Side-chain changes in a minibinder against a Methanobacterium heat-shock protein

A binder that docks along exposed β-strands has two chemical problems to solve: it must satisfy backbone hydrogen-bonding groups, and it must fit the side chains projecting from the sheet. The site on this Methanobacterium heat-shock protein is built mostly from strands and mixes aromatic, aliphatic and charged residues. All structures and outcomes described here come from computational prediction and may not reflect real binding.

Target sequence: MAEEGNTEKIPVSPATFVYHTEDEYIMEVELPGVKKEDININVTENTFCVRAPRRNTEYNGCWVLAHDFDPDKGSAQYENGLLTIRMPLTEEREKPSREIDVM

Starting binder, 91 residues: MLEEIEERLEEAYEKLKKGERRILIAELEYKDYIVYVYLAKTESGERFLSIFIARKDNELVQIAFEYDEKDEDLTAEEVVELVKQALEKVN

This is the structural model for those sequences.
């Protein structure tokens, strides 16, 4: 495995908002000061990871989501320092729900 | 614990009304995990609860849960129940 941890860059977890609509997950990742072409998004069945170098730091984070999604159908846009990732929910529509039981 | 969460939740809803977008309402430890709970809103003003769970030895990897607040403000009991449900899915 590459020893990327030997770089002098300090890893910083970017501020991230995760939510969903009935049809998709939406991820808003704050990446001020990076070049769009330097943003790396790696997606697996329920995990996405974002890396983006910035001068003396490296934004670096992985988020495991509660529901599975199809990584081949996602899209990403970066504008004004904000990376927005949209991932369609699967046809089974398993999403977190708020069930409130009194204990 | 419920009283502490209730107080922070009340303060968080006040801060959302004043324009803040994300307020930490709880930071909890459970076994080898750290749990961060935020009350937040989207740019369009839709409120939601975010729960991030990370291992203490690797906080760059987080498990993310989100729960919509479509009708009414959450209570502290609802927040605790959602945290319990999220933790069960991590184990």
């Amino acid at each position: 495995m590459a020893e990327e941890g030997n770089t002098e860059k300090i890893p910083v977890s970017p501020a991230t908002f995760v939510y969903h609509t009935e049809d998709e997950y939406i991820m808003e990742v704050e990446l001020p000061g990076v070049k769009k072409e330097d943003i790396n998004i790696n997606v697996t069945e329920n995990t996405f990871c974002v890396r983006a170098p910035r001068r003396n730091t490296e934004y670096n984070g992985c988020w495991v989501l509660a529901h599975d999604f199809d990584p081949d159908k996602g899209s990403a846009q970066y504008e004004n320092g904000l990376l927005t990732i949209r991932m369609p929910l699967t046809e089974e529509r398993e999403k977190p729900s708020r069930e409130i039981d009194v204990m | 614990m419920l009283e502490e969460i209730e107080e922070r939740l009340e303060e968080a809803y006040e801060k959302l009304k004043k324009g803040e977008r994300r307020i930490l309402i709880a930071e909890l430890e459970y076994k080898d995990y750290i749990v961060y709970v935020y009350l937040a809103k989207t740019e369009s003003g839709e409120r939601f609860l975010s729960i991030f769970i990370a291992r203490k030895d690797n906080e760059l990897v987080q498990i993310a849960f989100e729960y919509d607040e479509k009708d009414e403000d959450l209570t502290a009991e609802e927040v605790v129940e959602l945290v319990k449900q999220a933790l069960e899915k991590v184990n």

In the starting model, the binder's fourth strand and the loop before it form backbone hydrogen bonds with target Cys62 and Val64. Side chains from several binder strands meet the target stretch from Thr16 to His20. Each round changes the reference, meaning the best design so far, and is compared with it.

In round 1, Arg22Asp is predicted to bind worse. Arg22, on the binder's first strand, hydrogen-bonds to the backbone of target Thr16 and lies against Phe17. The variant has no reliable placement on the target. Aspartate is much shorter and cannot donate a side-chain hydrogen bond, so it probably replaces neither interaction.

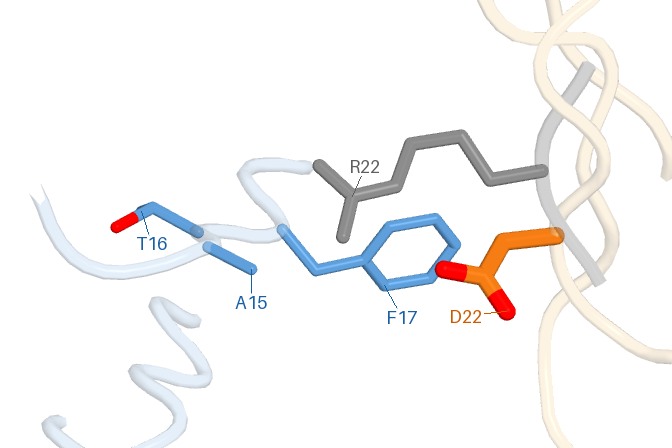
Arg22Asp near target Ala15, Thr16 and Phe17, with the old side chain in gray, the new one in orange and target residues in blue. The close-ups each come from a single predicted structure, whose polar contacts are dashed; a bond that most other predictions lack is treated as absent in the text.

Round 2 tests Glu66Lys, which ranks lower. On the binder's fourth strand, Glu66 rests against target Tyr19, His20 and Tyr25 and hydrogen-bonds to His20. With lysine, the docking becomes uncertain, plausibly because a hydrogen-bond acceptor has become a positively charged donor.

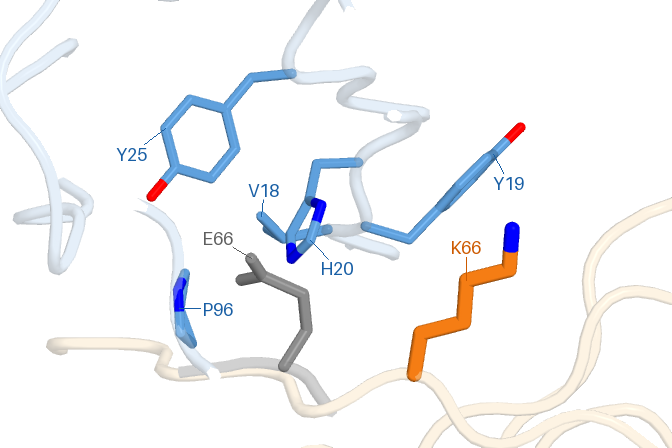
Glu66Lys laid onto the earlier design's pose, with target Tyr19, His20 and Tyr25.

With Val83Ile in round 3, predicted binding is improved. Neither side chain at this position in the binder's second helix makes a persistent target contact, although the binder shifts on the target. The contacts do not explain the gain, and Ile83 is carried forward in the new reference.

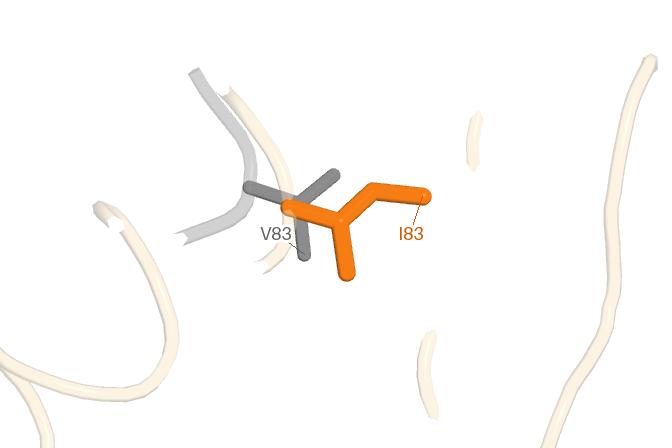
Val83Ile, with no target residue close enough to be drawn.

Round 4 combines Phe48Trp and Glu66Leu, and computed binding goes down sharply. In the reference, Phe48 on the binder's third strand contacts target Tyr19, while Glu66 touches and hydrogen-bonds to target His20. No dependable complex emerges for the variant. Leucine cannot form that bond and tryptophan needs more room, but this round alone cannot separate their effects.

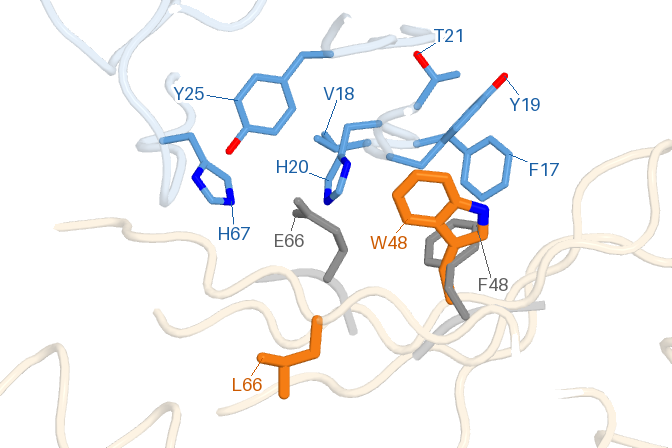
Phe48Trp and Glu66Leu laid onto the earlier design's pose, with target Phe17, Tyr19, His20 and Tyr25.

Lys89Phe, in round 5, ranks far lower. Lys89 belongs to the binder's second helix and has no regular contact with the target, yet the variant loses its well-defined placement. No lost contact accounts for this.

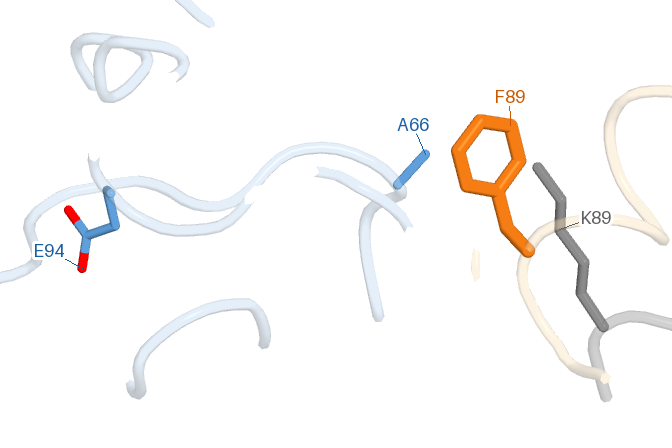
Lys89Phe with target Ala66 and Glu94.

In round 6, Glu66Met underperforms in silico by a wide margin. The hydrogen bond from binder Glu66 to target His20 is again removed, and the binding geometry is left unresolved. Methionine offers length and flexibility but is a poor acceptor. Together with the lysine and leucine variants, this suggests that the position needs the carboxylate's chemistry as well as its reach.

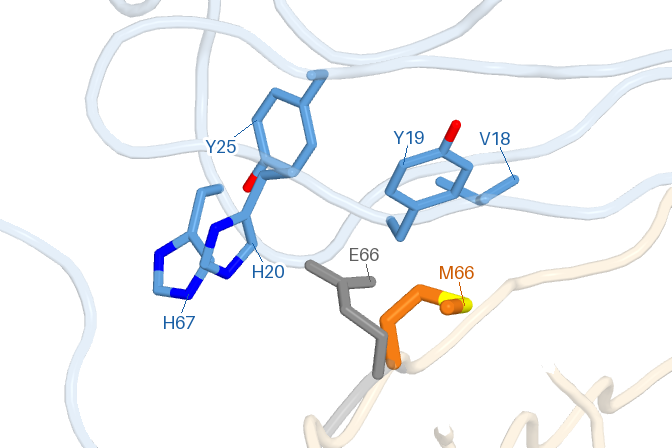
Glu66Met near target Tyr19, His20 and Tyr25.

Round 7 introduces Phe52Val, which is predicted to bind much worse. Phe52 projects from the binder's third strand onto target Trp63, and the valine variant cannot be positioned with confidence. A short, branched side chain probably fails to cover the broad indole ring as phenylalanine does.

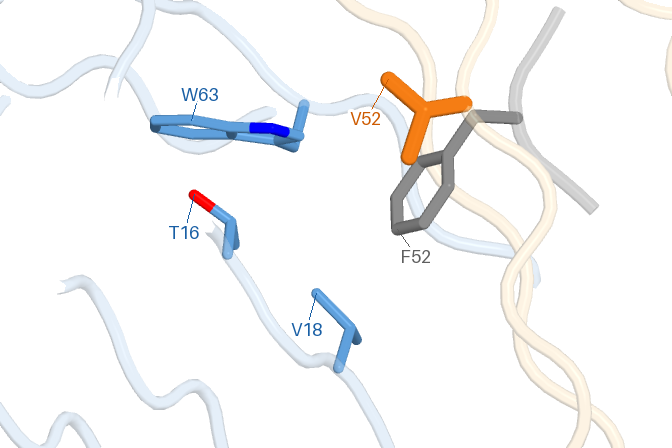
Phe52Val with target Thr16, Val18 and Trp63.

For Arg22Leu in round 8, predicted binding is greatly reduced. Binder Arg22 still engages the target's Thr16 backbone and Phe17 ring in the reference, whereas leucine yields no trustworthy arrangement. Leucine could in principle lie against a ring, so the result suggests that arginine's length or polar tip also matters.

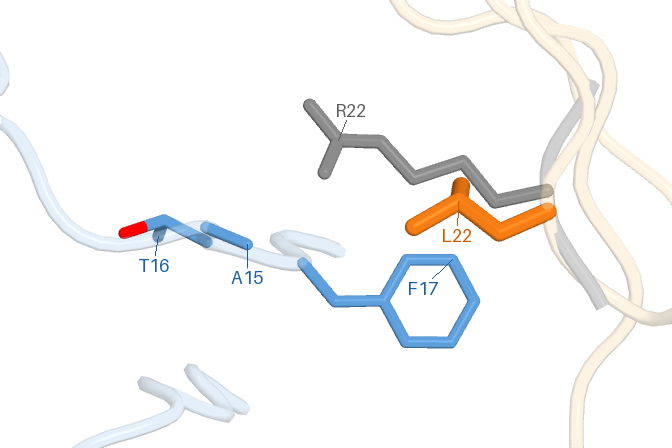
Arg22Leu laid onto the earlier design's pose, with target Ala15, Thr16 and Phe17.

Val61Ala ranks lower in round 9. Val61, on the binder's fourth strand, touches target Cys62 where the backbones pair, and alanine leaves the docking in doubt. Valine offers more nonpolar surface and favors strand conformations more strongly, and either property may contribute.

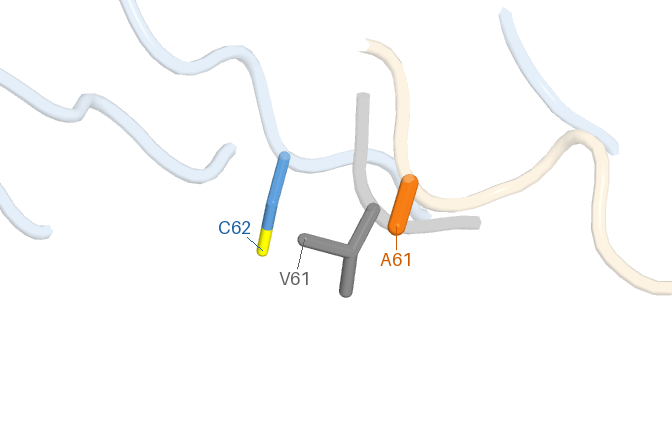
Val61Ala beside target Cys62.

Round 10 makes the change Ala64Thr, and computed binding goes down steeply. Binder Ala64, on the same strand, shares a backbone hydrogen bond with target Val64. The threonine variant has no convincing bound position. Threonine retains the same backbone groups, so a likely cause is that its branched, polar side chain fits poorly where the strands meet.

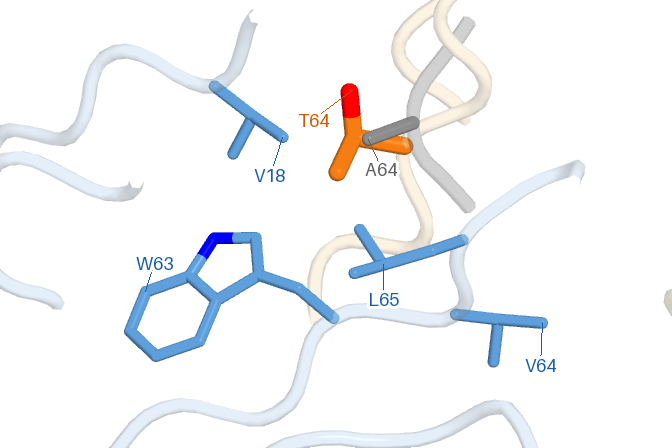
Ala64Thr among target Val18, Trp63, Val64 and Leu65.

With Lys41Arg in round 11, predicted binding is essentially unchanged. Lys41, on the binder's second strand, only grazes target Phe17, and arginine makes no lasting contact. Exchanging positive side chains at this margin appears to matter little, and the reference keeps lysine.

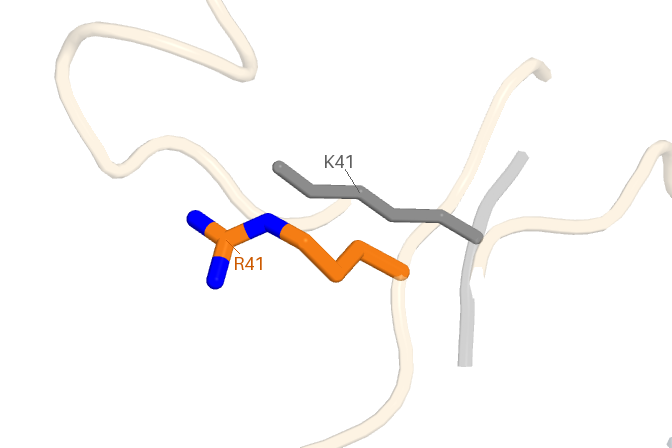
Lys41Arg, with no target residue near enough to be shown.

In round 12, Glu43Ile outperforms the reference in silico. Glu43 sits in a binder loop close to target Glu28, bringing two negative charges together. Isoleucine is uncharged and rests against Glu28 instead. Relief of repulsion is a reasonable explanation, perhaps helped by the new packing, and Ile43 joins the reference.

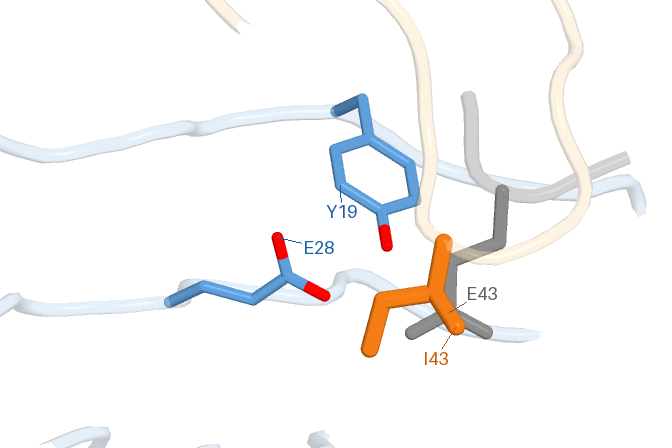
Glu43Ile with target Tyr19 and Glu28.

Arg22Phe, in round 13, is predicted to bind far worse. In the current reference, binder Arg22 lies across target Ala15 and Phe17, and phenylalanine gives no credible docking. Acidic, aliphatic and aromatic replacements have all ranked lower, which suggests a need for a long, flexible side chain with a positive, hydrogen-donating end.

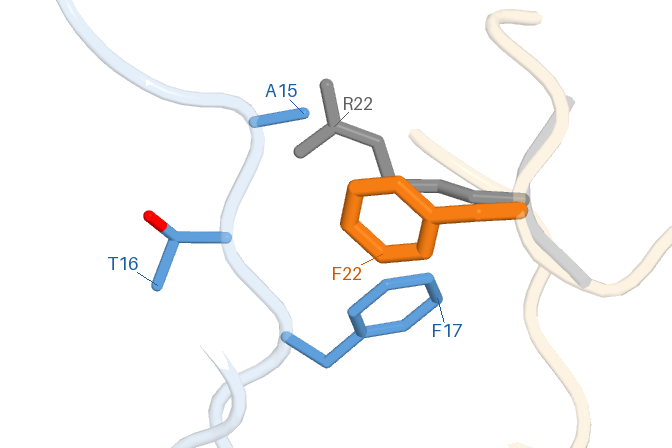
Arg22Phe laid onto the earlier design's pose, with target Ala15, Thr16 and Phe17.

Round 14 tests Phe48Trp alone, and it ranks higher. Binder Phe48 contacts target Phe17 and Tyr19, and the larger tryptophan keeps both while also reaching His20. Elsewhere, binder Thr42 gains contact with Phe17, binder Arg21 and Arg22 lose theirs, and binder Glu66 parts from Tyr19. Broader coverage of this aromatic patch probably explains the gain, and Trp48 is retained. The result points to Glu66Leu as the likely problem in round 4, although the reference has since acquired Ile43.

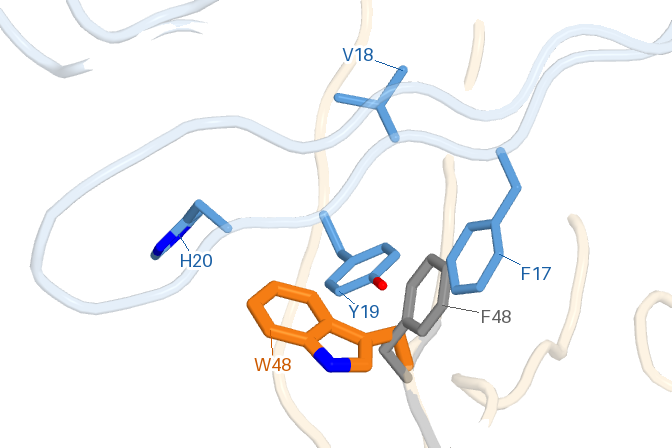
Phe48Trp with target Phe17, Val18, Tyr19 and His20.

Round 15 pairs Ile43Val with Phe52Gly, and predicted binding is strongly reduced. Binder Ile43 now only brushes target Glu28, while binder Phe52 still covers target Trp63. The variant's placement is unreliable. Loss of the ring is the likelier cause, given the result for Phe52Val, but neither change is tested alone.

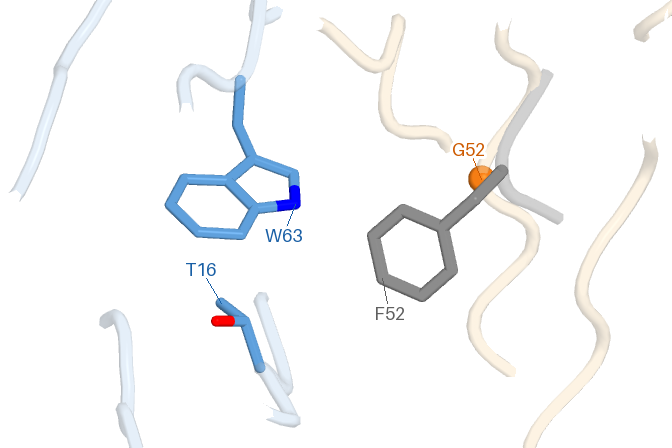
Phe52Gly near target Thr16 and Trp63.

With Ser50Asn in round 16, computed binding goes up. Ser50, on the binder's third strand, makes only glancing contact with target Phe17 and Val18. Asparagine lies against Val18 and hydrogen-bonds to its backbone, while binder Glu66 gains contact with target Tyr25. The longer amide side chain seems to reach a backbone group that serine cannot, and Asn50 is carried forward.

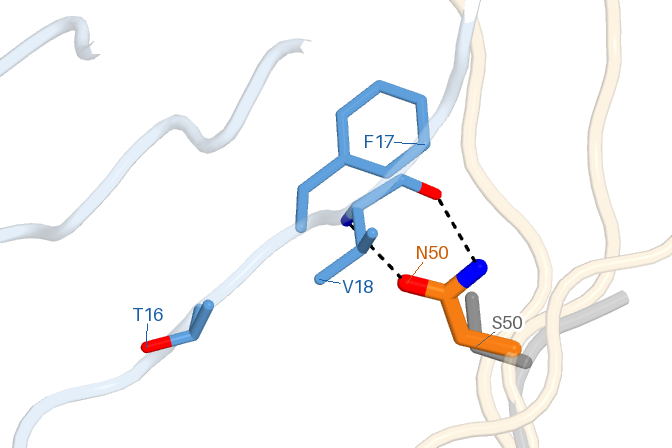
Ser50Asn with target Thr16, Phe17 and Val18.

Round 17 combines Ala40Leu and Ile63His, and the variant is predicted to bind better. On the binder's second strand, leucine keeps alanine's contact with target Phe17 and offers more nonpolar surface. On the fourth strand, histidine rests on target Val64, which isoleucine scarcely reached. Binder Arg21 and Arg22 regain contact with Phe17 as Thr42 and Trp48 lose it, and Arg22 no longer packs against target Thr16. Closer packing at either position could explain the gain, so neither change can take the credit alone. Both are kept.

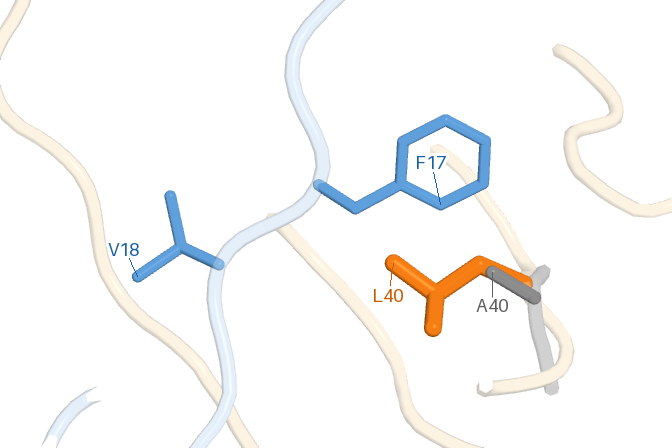
Ala40Leu beside target Phe17 and Val18.

The design from round 17 is the best overall. It carries Ala40Leu, Glu43Ile, Phe48Trp, Ser50Asn, Ile63His and Val83Ile, ranks far higher than the start, and has a confidently predicted interface.

Final binder sequence: MLEEIEERLEEAYEKLKKGERRILIAELEYKDYIVYVYLLKTISGERWLNIFIARKDNELVQHAFEYDEKDEDLTAEEVVELIKQALEKVN

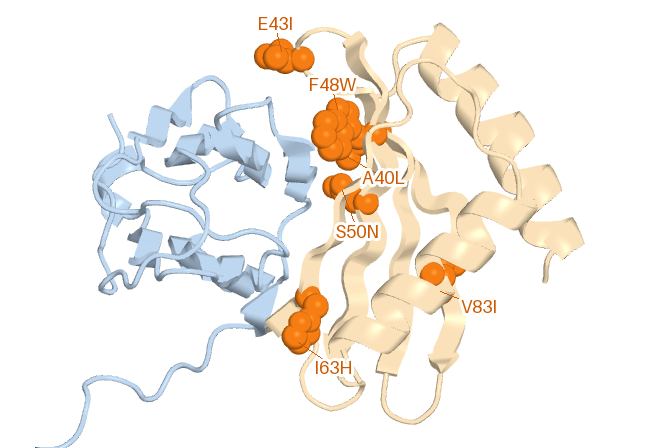
The whole final complex, with the target in pale blue, the binder in pale orange and the side chains that differ from the start as orange spheres.

Against this target, the predictions favor a binder whose Leu60, Gln62 and Ala64 pair through their backbones with target Cys62 and Val64. Along that strand they prefer valine to alanine at binder position 61 and a small side chain at 64. Target Trp63 calls for an aromatic partner such as binder Phe52, and target Tyr19 and His20 suit the broad ring of binder Trp48. Binder Leu40 against target Phe17 and binder His63 against target Val64 are supported only as a pair.

The favored polar groups are specific. Binder Arg22 spans target Ala15 and Phe17 and hydrogen-bonds to the Thr16 backbone, and binder Asn50 bonds to the backbone of target Val18. Binder Glu66 supplies an acceptor beside target His20 and Tyr25, bonding to Tyr25 in the final model. Near target Glu28, which finally forms a salt bridge with binder Arg21, the predictions favor an uncharged residue over glutamate at binder position 43. They argue against replacing the binder's Arg22 or Glu66, shrinking Phe52 or Val61, or enlarging Ala64. They also favor isoleucine at binder position 83 and disfavor phenylalanine at 89, for reasons the interface contacts do not reveal.